# Recognition of a RelE/ParE family toxin by a helical minibinder

An isoleucine near the amino terminus of the target offers a binder both a hydrophobic side chain and a strand backbone available for hydrogen bonding. Beside it lie helices bearing alanines and acidic residues. The target is a RelE/ParE family toxin from a type II toxin-antitoxin system of Hyphomicrobium sp., and its partner is a 94-residue minibinder.

Target sequence: MRIEFAAAAERELDEVVSYFEARRPGLGLAFAAEVASAVARIEQYPNARQSLSGGTRRCLLRKFEYGLVYQVRGDVATVYAVMHLRRRPTYWRSRLDTK

Starting binder: SKKVRKILIKVLKIVEEVLKLGGGDGGEEEIKELIRKVKELQKEIKELVEELEEEDDEDSSDWVFRLIQKILKYLLKFLEKQLKKAEERRRRRQ

Predicted complex (target, then binder):
């Protein structure tokens, strides 16, 4: 199983890390480590989470109110969002388009 | 992908160790040793990616490698700030 990030999701990761690091030194690092831990769970158990609508799934971070929105196609899991759980739950849907 | 997972586990353990520094008696030497460990991991990852590329293995393009490199970059940035603070504390005592 390979992991890919959509460009928008990679931007969100960098933005959230910067946000937390600005609040307290090391907090952005802790966030990035939680994302890596979630990515490892997705890689090991790509279908363990309940499917959302549109064939997508969400892996929650343990220590932050964020989740990774991803979709599995073949042997690739693509992360489309690094999503704050208080955001509108569908804001990322246009990212599934390949235009 | 066992090699990628092993490296990821090493990285996460070092992150955990580094985040605990804030309350300990860890001085300049402990911080320098952690920086050395992180730089060693950066080299290990680059060598693994090069090995996979030479074998034409699709795992060489796995985004997990970029994620690990981002984490190591954040880790070095944090450690260098902590080292600077420790050096500043020593200078004030002198």

The binder's first helix lays L8, L12, V15 and L19 along the target between G26 and A40. Its third helix runs from W63, whose backbone pairs with that isoleucine, target I3, to F78 at the target's P25–G26 loop. Binder E58, R66 and K70 supply salt bridges.

The structures are models, so every effect on binding is a prediction. Each mutant is made from, and compared with, the baseline, the best design so far. Residues are the binder's unless assigned to the target.

## F78->H and K81->Y

This pair is predicted to be advantageous. H78 keeps the phenylalanine's contacts with target P25 and G26 and also reaches target L29. Y81 rests on target P25, where the lysine had no stable partner. Aromatic rings often stack well on proline, a plausible source of the gain, although neither mutation is tested alone. Both enter the baseline.

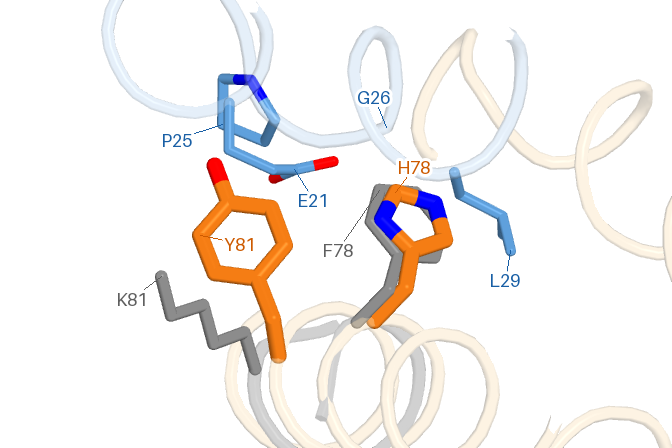
F78->H and K81->Y, with old side chains gray, new ones orange, and target E21, P25, G26 and L29 blue. Dashes in these pictures mark polar contacts in a single prediction; some don't hold up in repeat predictions, and the text doesn't count them.

## S1->N, L19->Q and D62->W

Together, these mutations are predicted to be damaging. L19 covers target G26, L29 and A30, whereas the polar glutamine only grazes the last. W62 gives up the aspartate's packing against target R2 and its hydrogen bond to the target I3 backbone, and N1 loses a backbone hydrogen bond to target E43. Any of these losses could contribute.

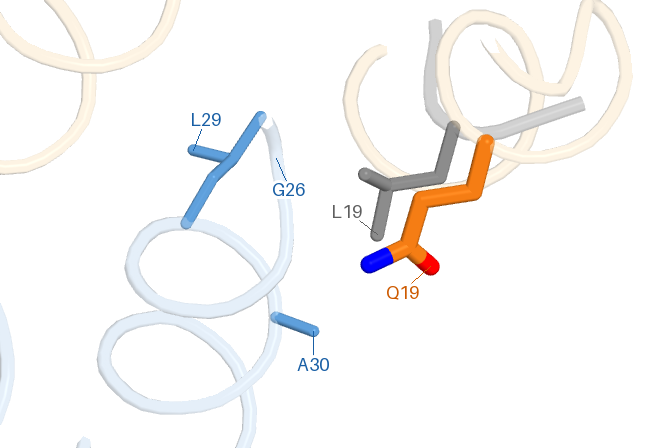
L19->Q beside target G26, L29 and A30.

## R5->M, L8->F and S61->D

The mutant is predicted to be damaging. Uncharged M5 cannot keep the arginine's salt bridge with target E43, and D61 loses the serine's faint contact with target R2. F8 lies on target A40 and A36 just as leucine does, so its extra bulk seems to offer no compensation.

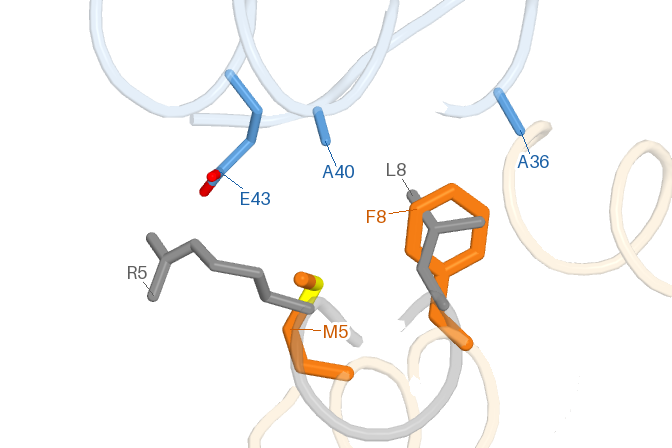
L8->F and R5->M with target A36, A40 and E43.

## S61->E, L67->W and K70->N

This combination is predicted to be severely damaging. The binder cannot be placed reliably, so its new contacts are unknown. In the baseline, S61 brushes target R2, L67 fits against target A36 and V39, and K70 pairs with target E10 and D14. Tryptophan may be too large for the leucine's place, but its effect is not isolated.

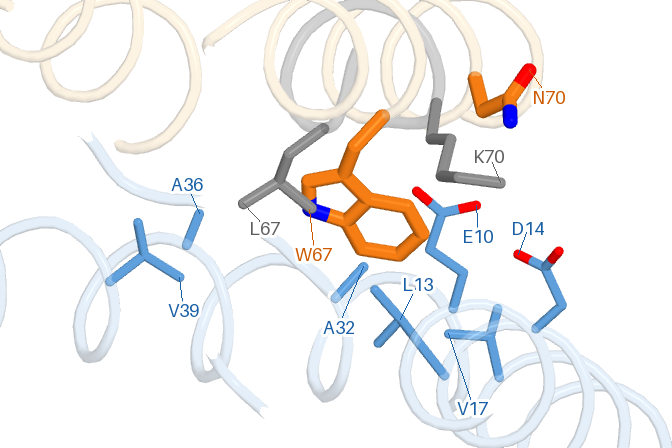
L67->W and K70->N with target E10, L13, D14, V17, A32, A36 and V39.

## L19->T, Y74->R and L75->F

These changes are predicted to be strongly damaging, and the binder shifts. Y74 hydrogen-bonds to target D14 and covers target V17 and A32. Arginine makes a salt bridge with target D14 and a hydrogen bond to target S18, but abandons the packing. T19 merely skims target R24, while F75 stays on target L29. The new polar contacts apparently cannot replace the hydrophobic ones.

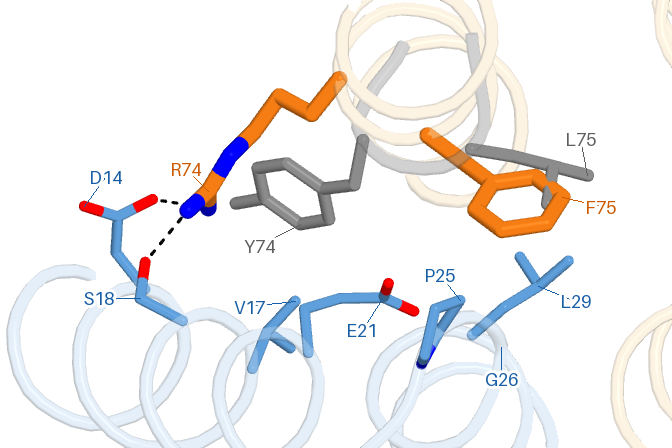
Y74->R and L75->F with target D14, V17, S18, E21, P25, G26 and L29, the old binder superimposed on the new pose.

## L8->T and W63->L

The pair is predicted to be damaging. The shorter T8 leaves target A40 and hardly reaches target A36. L63 preserves the backbone pairing with target I3 and the packing against target E4 and F5, but loses the indole's packing and hydrogen bond with target E10. The cost cannot be assigned to either position.

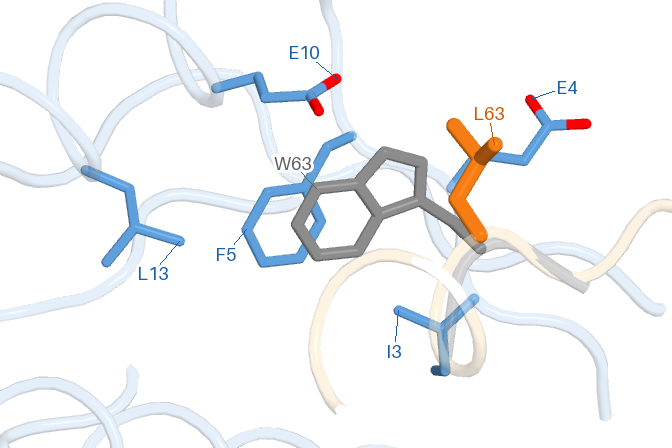
W63->L beside target I3, E4, F5, E10 and L13.

## R5->Q and I71->F

This mutant is predicted to be severely damaging. I71 sits on target A32, whereas F71 meets target V17 and E21 on the neighboring helix, and the pose shifts. Q5 loses the salt bridge with target E43, and L8, L12 and L19 each shed contacts. The ring may need more room than the isoleucine's site allows.

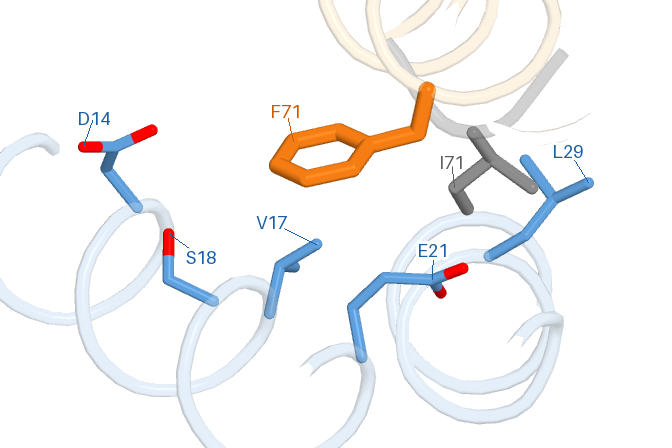
I71->F with target D14, V17, S18, E21 and L29, the old binder overlaid on the new pose.

## L19->I, E58->W and L75->V

In combination, these are predicted to be highly damaging. I19 retains target A30 but releases target G26 and L29, suggesting that shape matters here as well as hydrophobicity. W58 forfeits the salt bridge with target R2, although it also removes a like charge near target D75. V75 still contacts target L29.

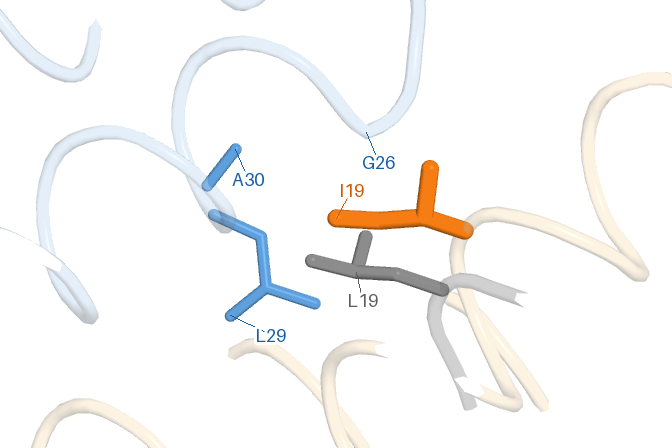
L19->I against target G26, L29 and A30.

## L8->K, E58->Q and V64->A

The three mutations are predicted to be damaging. K8 exchanges packing on target A36 and A40 for a glancing contact with target E43, and the R5 salt bridge to that glutamate disappears. Q58 reduces the salt bridge with target R2 to a hydrogen bond. A64 still touches target I3, though with less hydrophobic surface to offer.

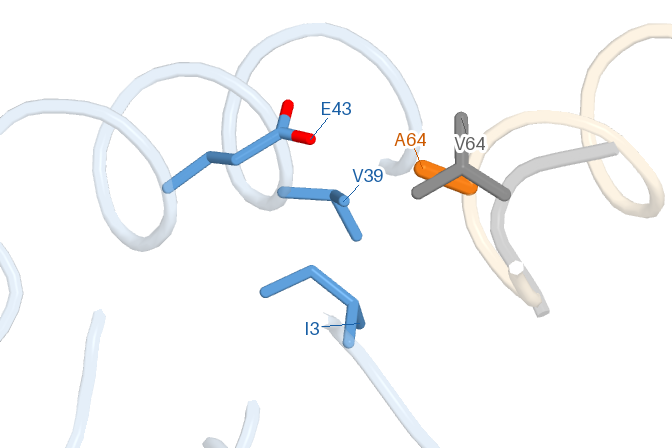
V64->A with target I3, V39 and E43.

## R5->K and L12->R

This pair is predicted to be strongly damaging. L12 spreads over target A33, A36 and S37, while arginine scarcely meets the serine. A patch of such small, uncharged residues probably offers little to a long cation. K5 trades the salt bridge with target E43 for a hydrogen bond to target Q44, and distant contacts with target P25 and G26 are also lost.

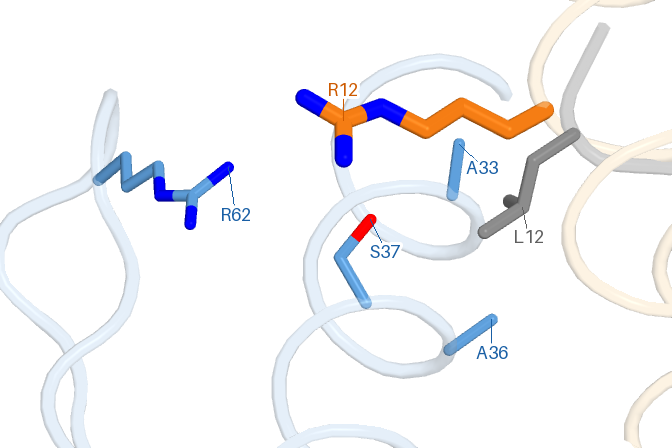
L12->R near target A33, A36, S37 and R62.

## W63->H and Y81->R

The mutant is predicted to be tolerated, with no clear change, and is not carried forward. H63 loses target E10 but keeps the strand contacts and adds a hydrogen bond to the target F5 backbone. R81 leaves target P25 for a salt bridge with target E21. Gains and losses may roughly cancel.

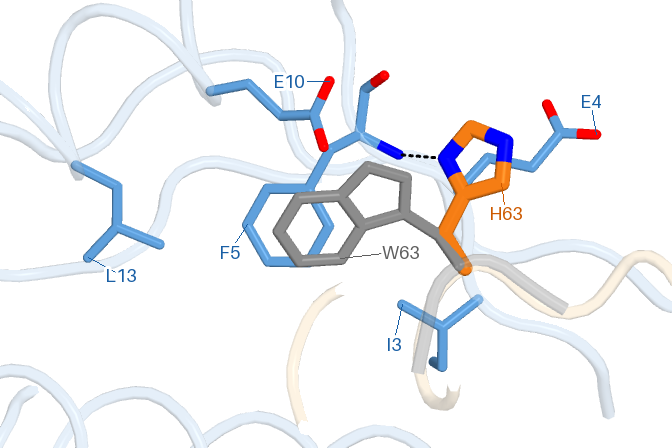
W63->H alongside target I3, E4, F5, E10 and L13.

## V15->A, D62->I and I71->Y

These mutations are predicted to be severely damaging, and the binder docks differently. Y71 leaves target A32, hydrogen-bonds to target D14 and lies against target V17, S18 and E21, recalling the phenylalanine at this position. I62 loses the aspartate's hold on target R2 and I3. A15 keeps target L29 and adds target A30. New contacts evidently need not mean a better fit.

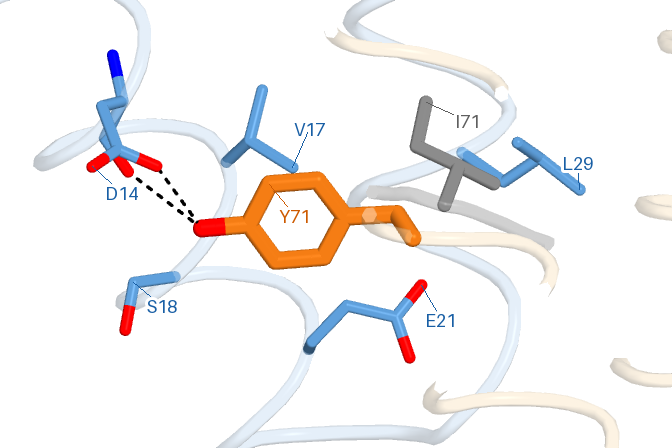
I71->Y with target D14, V17, S18, E21 and L29, the old binder aligned to the new pose.

## W63->A, K70->L and H78->Y

This combination is predicted to be advantageous and becomes the baseline. A63 loses target E10 but retains the backbone hydrogen bond to target I3 and nestles against target I3, E4 and F5. L70 replaces salt bridges to target E10 and D14 with packing on target L13. Y78 keeps the histidine's partners, target P25, G26 and L29.

Elsewhere, Y74 moves from target A32 to target E21, and L8 releases target A36 and A40. Exposed salt bridges compete with water, so a hydrophobic contact may be worth more here, but no single mutation can claim the gain.

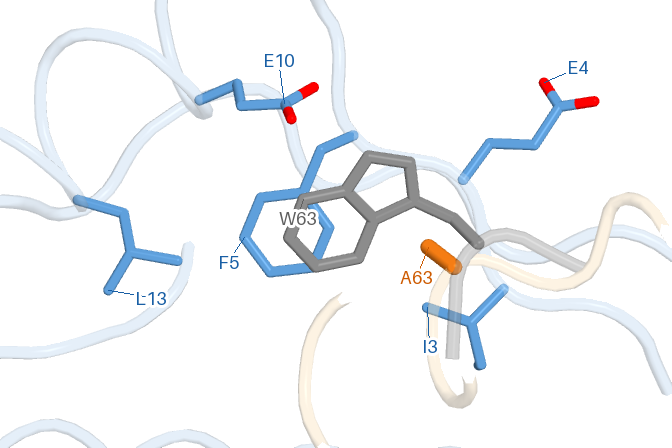
W63->A with target I3, E4, F5, E10 and L13.

## K10->R, L67->M and I71->V

The changes are predicted to be tolerated, leaving the baseline in place. Flexible M67 keeps the leucine's current contacts with target F5 and V39 and adds target L13 and A36. V71 loses target A33 but remains on target A32. Position 10 has no lasting contact either way. Both interface sites appear to accept aliphatic side chains of similar size.

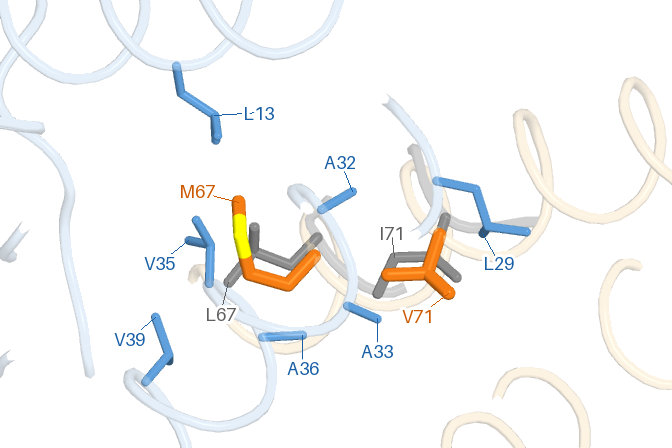
L67->M and I71->V among target L13, L29, A32, A33, V35, A36 and V39.

## Y74->V, Y78->S and Y81->W

Replacing these tyrosines is predicted to be highly damaging. V74 keeps target L29 but no longer reaches target V17 or E21. S78 loses target P25, G26 and L29, and W81, although aromatic, fails to settle on the proline. Uncovering this end of the site probably explains the result.

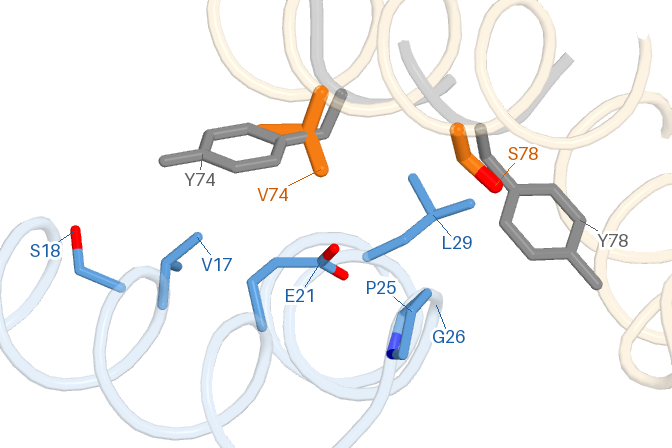
Y74->V and Y78->S with target V17, S18, E21, P25, G26 and L29.

## L19->F, L67->F and Y74->D

This mutant is predicted to be severely damaging, and no dependable arrangement of the complex emerges. Rigid rings replace the leucines that meet target G26, L29 and A30 and target F5 and V39. Aspartate puts a negative charge where tyrosine lies against target V17, E21 and L29. Crowding and repulsion are both plausible, but neither can be confirmed.

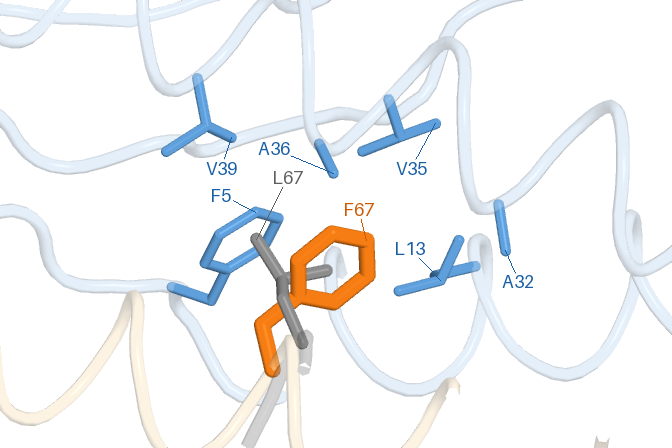
L67->F with target F5, L13, A32, V35, A36 and V39.

## S1->H and R5->S

The pair is predicted to be tolerated, without a gain, and is not retained. H1 brushes target M1, where serine has no regular contact. In this baseline R5 only grazes target E43 and Q44, and S5 still grazes the glutamate, so there is apparently little to lose.

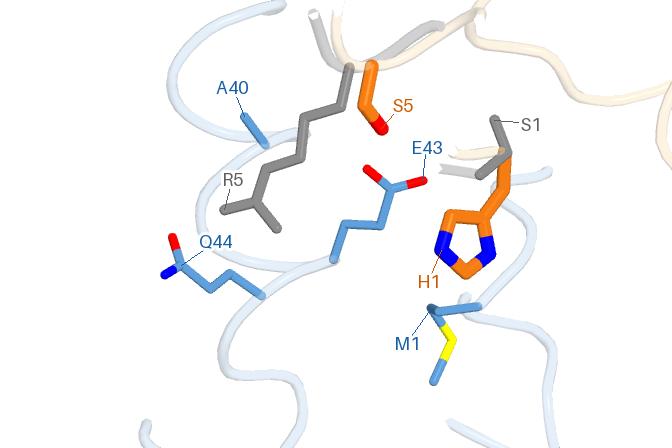
R5->S and S1->H near target M1, A40, E43 and Q44.

## R5->T and R66->H

These mutations are predicted to be tolerated, and the baseline stands. Unlike the loosely engaged arginine, T5 rests on target A40 and hydrogen-bonds to target E43, while S1 and K2 gain backbone hydrogen bonds. H66 loses the salt bridge with target E10, which may offset those additions.

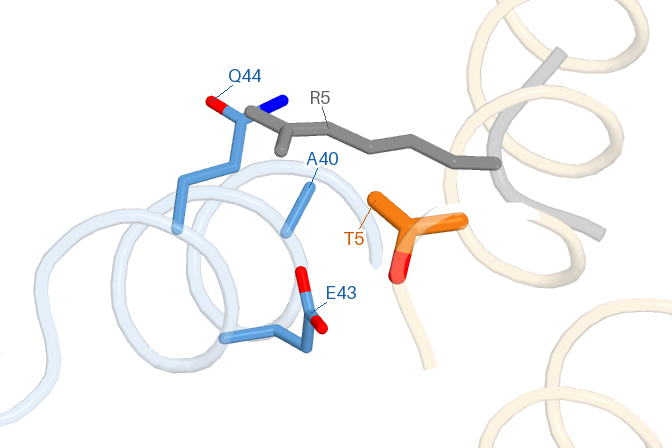
R5->T beside target A40, E43 and Q44.

## E58->A, D62->Y and I71->K

The combination is predicted to be strongly damaging and is not adopted. The binder takes a different pose, with K71 on target V17 and L29 instead of target A32 and A33. A58 loses the salt bridge with target R2, and Y62 detaches from target R2 and I3. Losing both the strand anchor and the compact central contact may let the binder move.

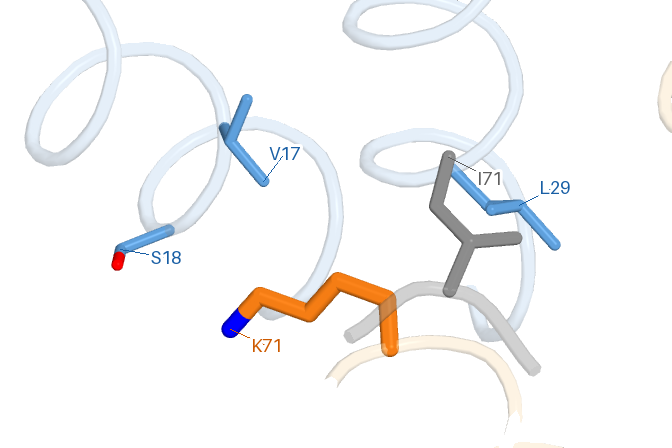
I71->K with target V17, S18 and L29, the old binder laid over the new pose.

## What the target asks of a binder

The best design carries W63->A, K70->L, F78->Y (by way of histidine) and K81->Y, and is predicted to bind far better than the starting design.

Final binder: SKKVRKILIKVLKIVEEVLKLGGGDGGEEEIKELIRKVKELQKEIKELVEELEEEDDEDSSDAVFRLIQLILKYLLKYLEYQLKKAEERRRRRQ

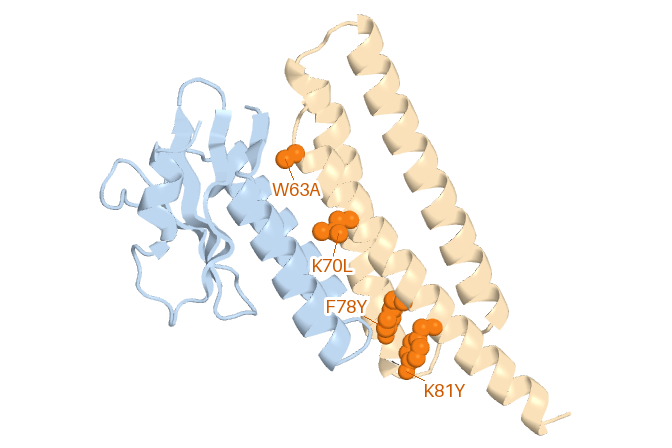
The whole final complex, with the target pale blue, the binder pale orange and side chains that differ from the start as orange spheres.

Because every mutant combines changes, the preferences of individual positions are inferences. At the target's strand, the predictions favor an acidic E58 opposite target R2, with D62 and the backbone of position 63 hydrogen-bonded to target I3. Alanine suffices at 63. Along the first helix, they favor leucines at 12 and 19 over the target's small residues, with V15 on target L29, while positions 1 and 5 are permissive in the final design.

On the third helix, the predictions favor leucine or methionine at 67, leucine at 70 against target L13, and isoleucine or valine at 71 over target A32. Tyrosines at 74, 78 and 81 cover the target from V17 through the P25–G26 loop to L29. The models disfavor aromatic rings at 67 or 71, charge at 12, 71 or 74, bulky hydrophobic residues at 62, and stripping the rings from 74 and 78. The favored binder has moderate aliphatic side chains at the center, hydrogen bonds to the strand at one end and aromatic cover at the other.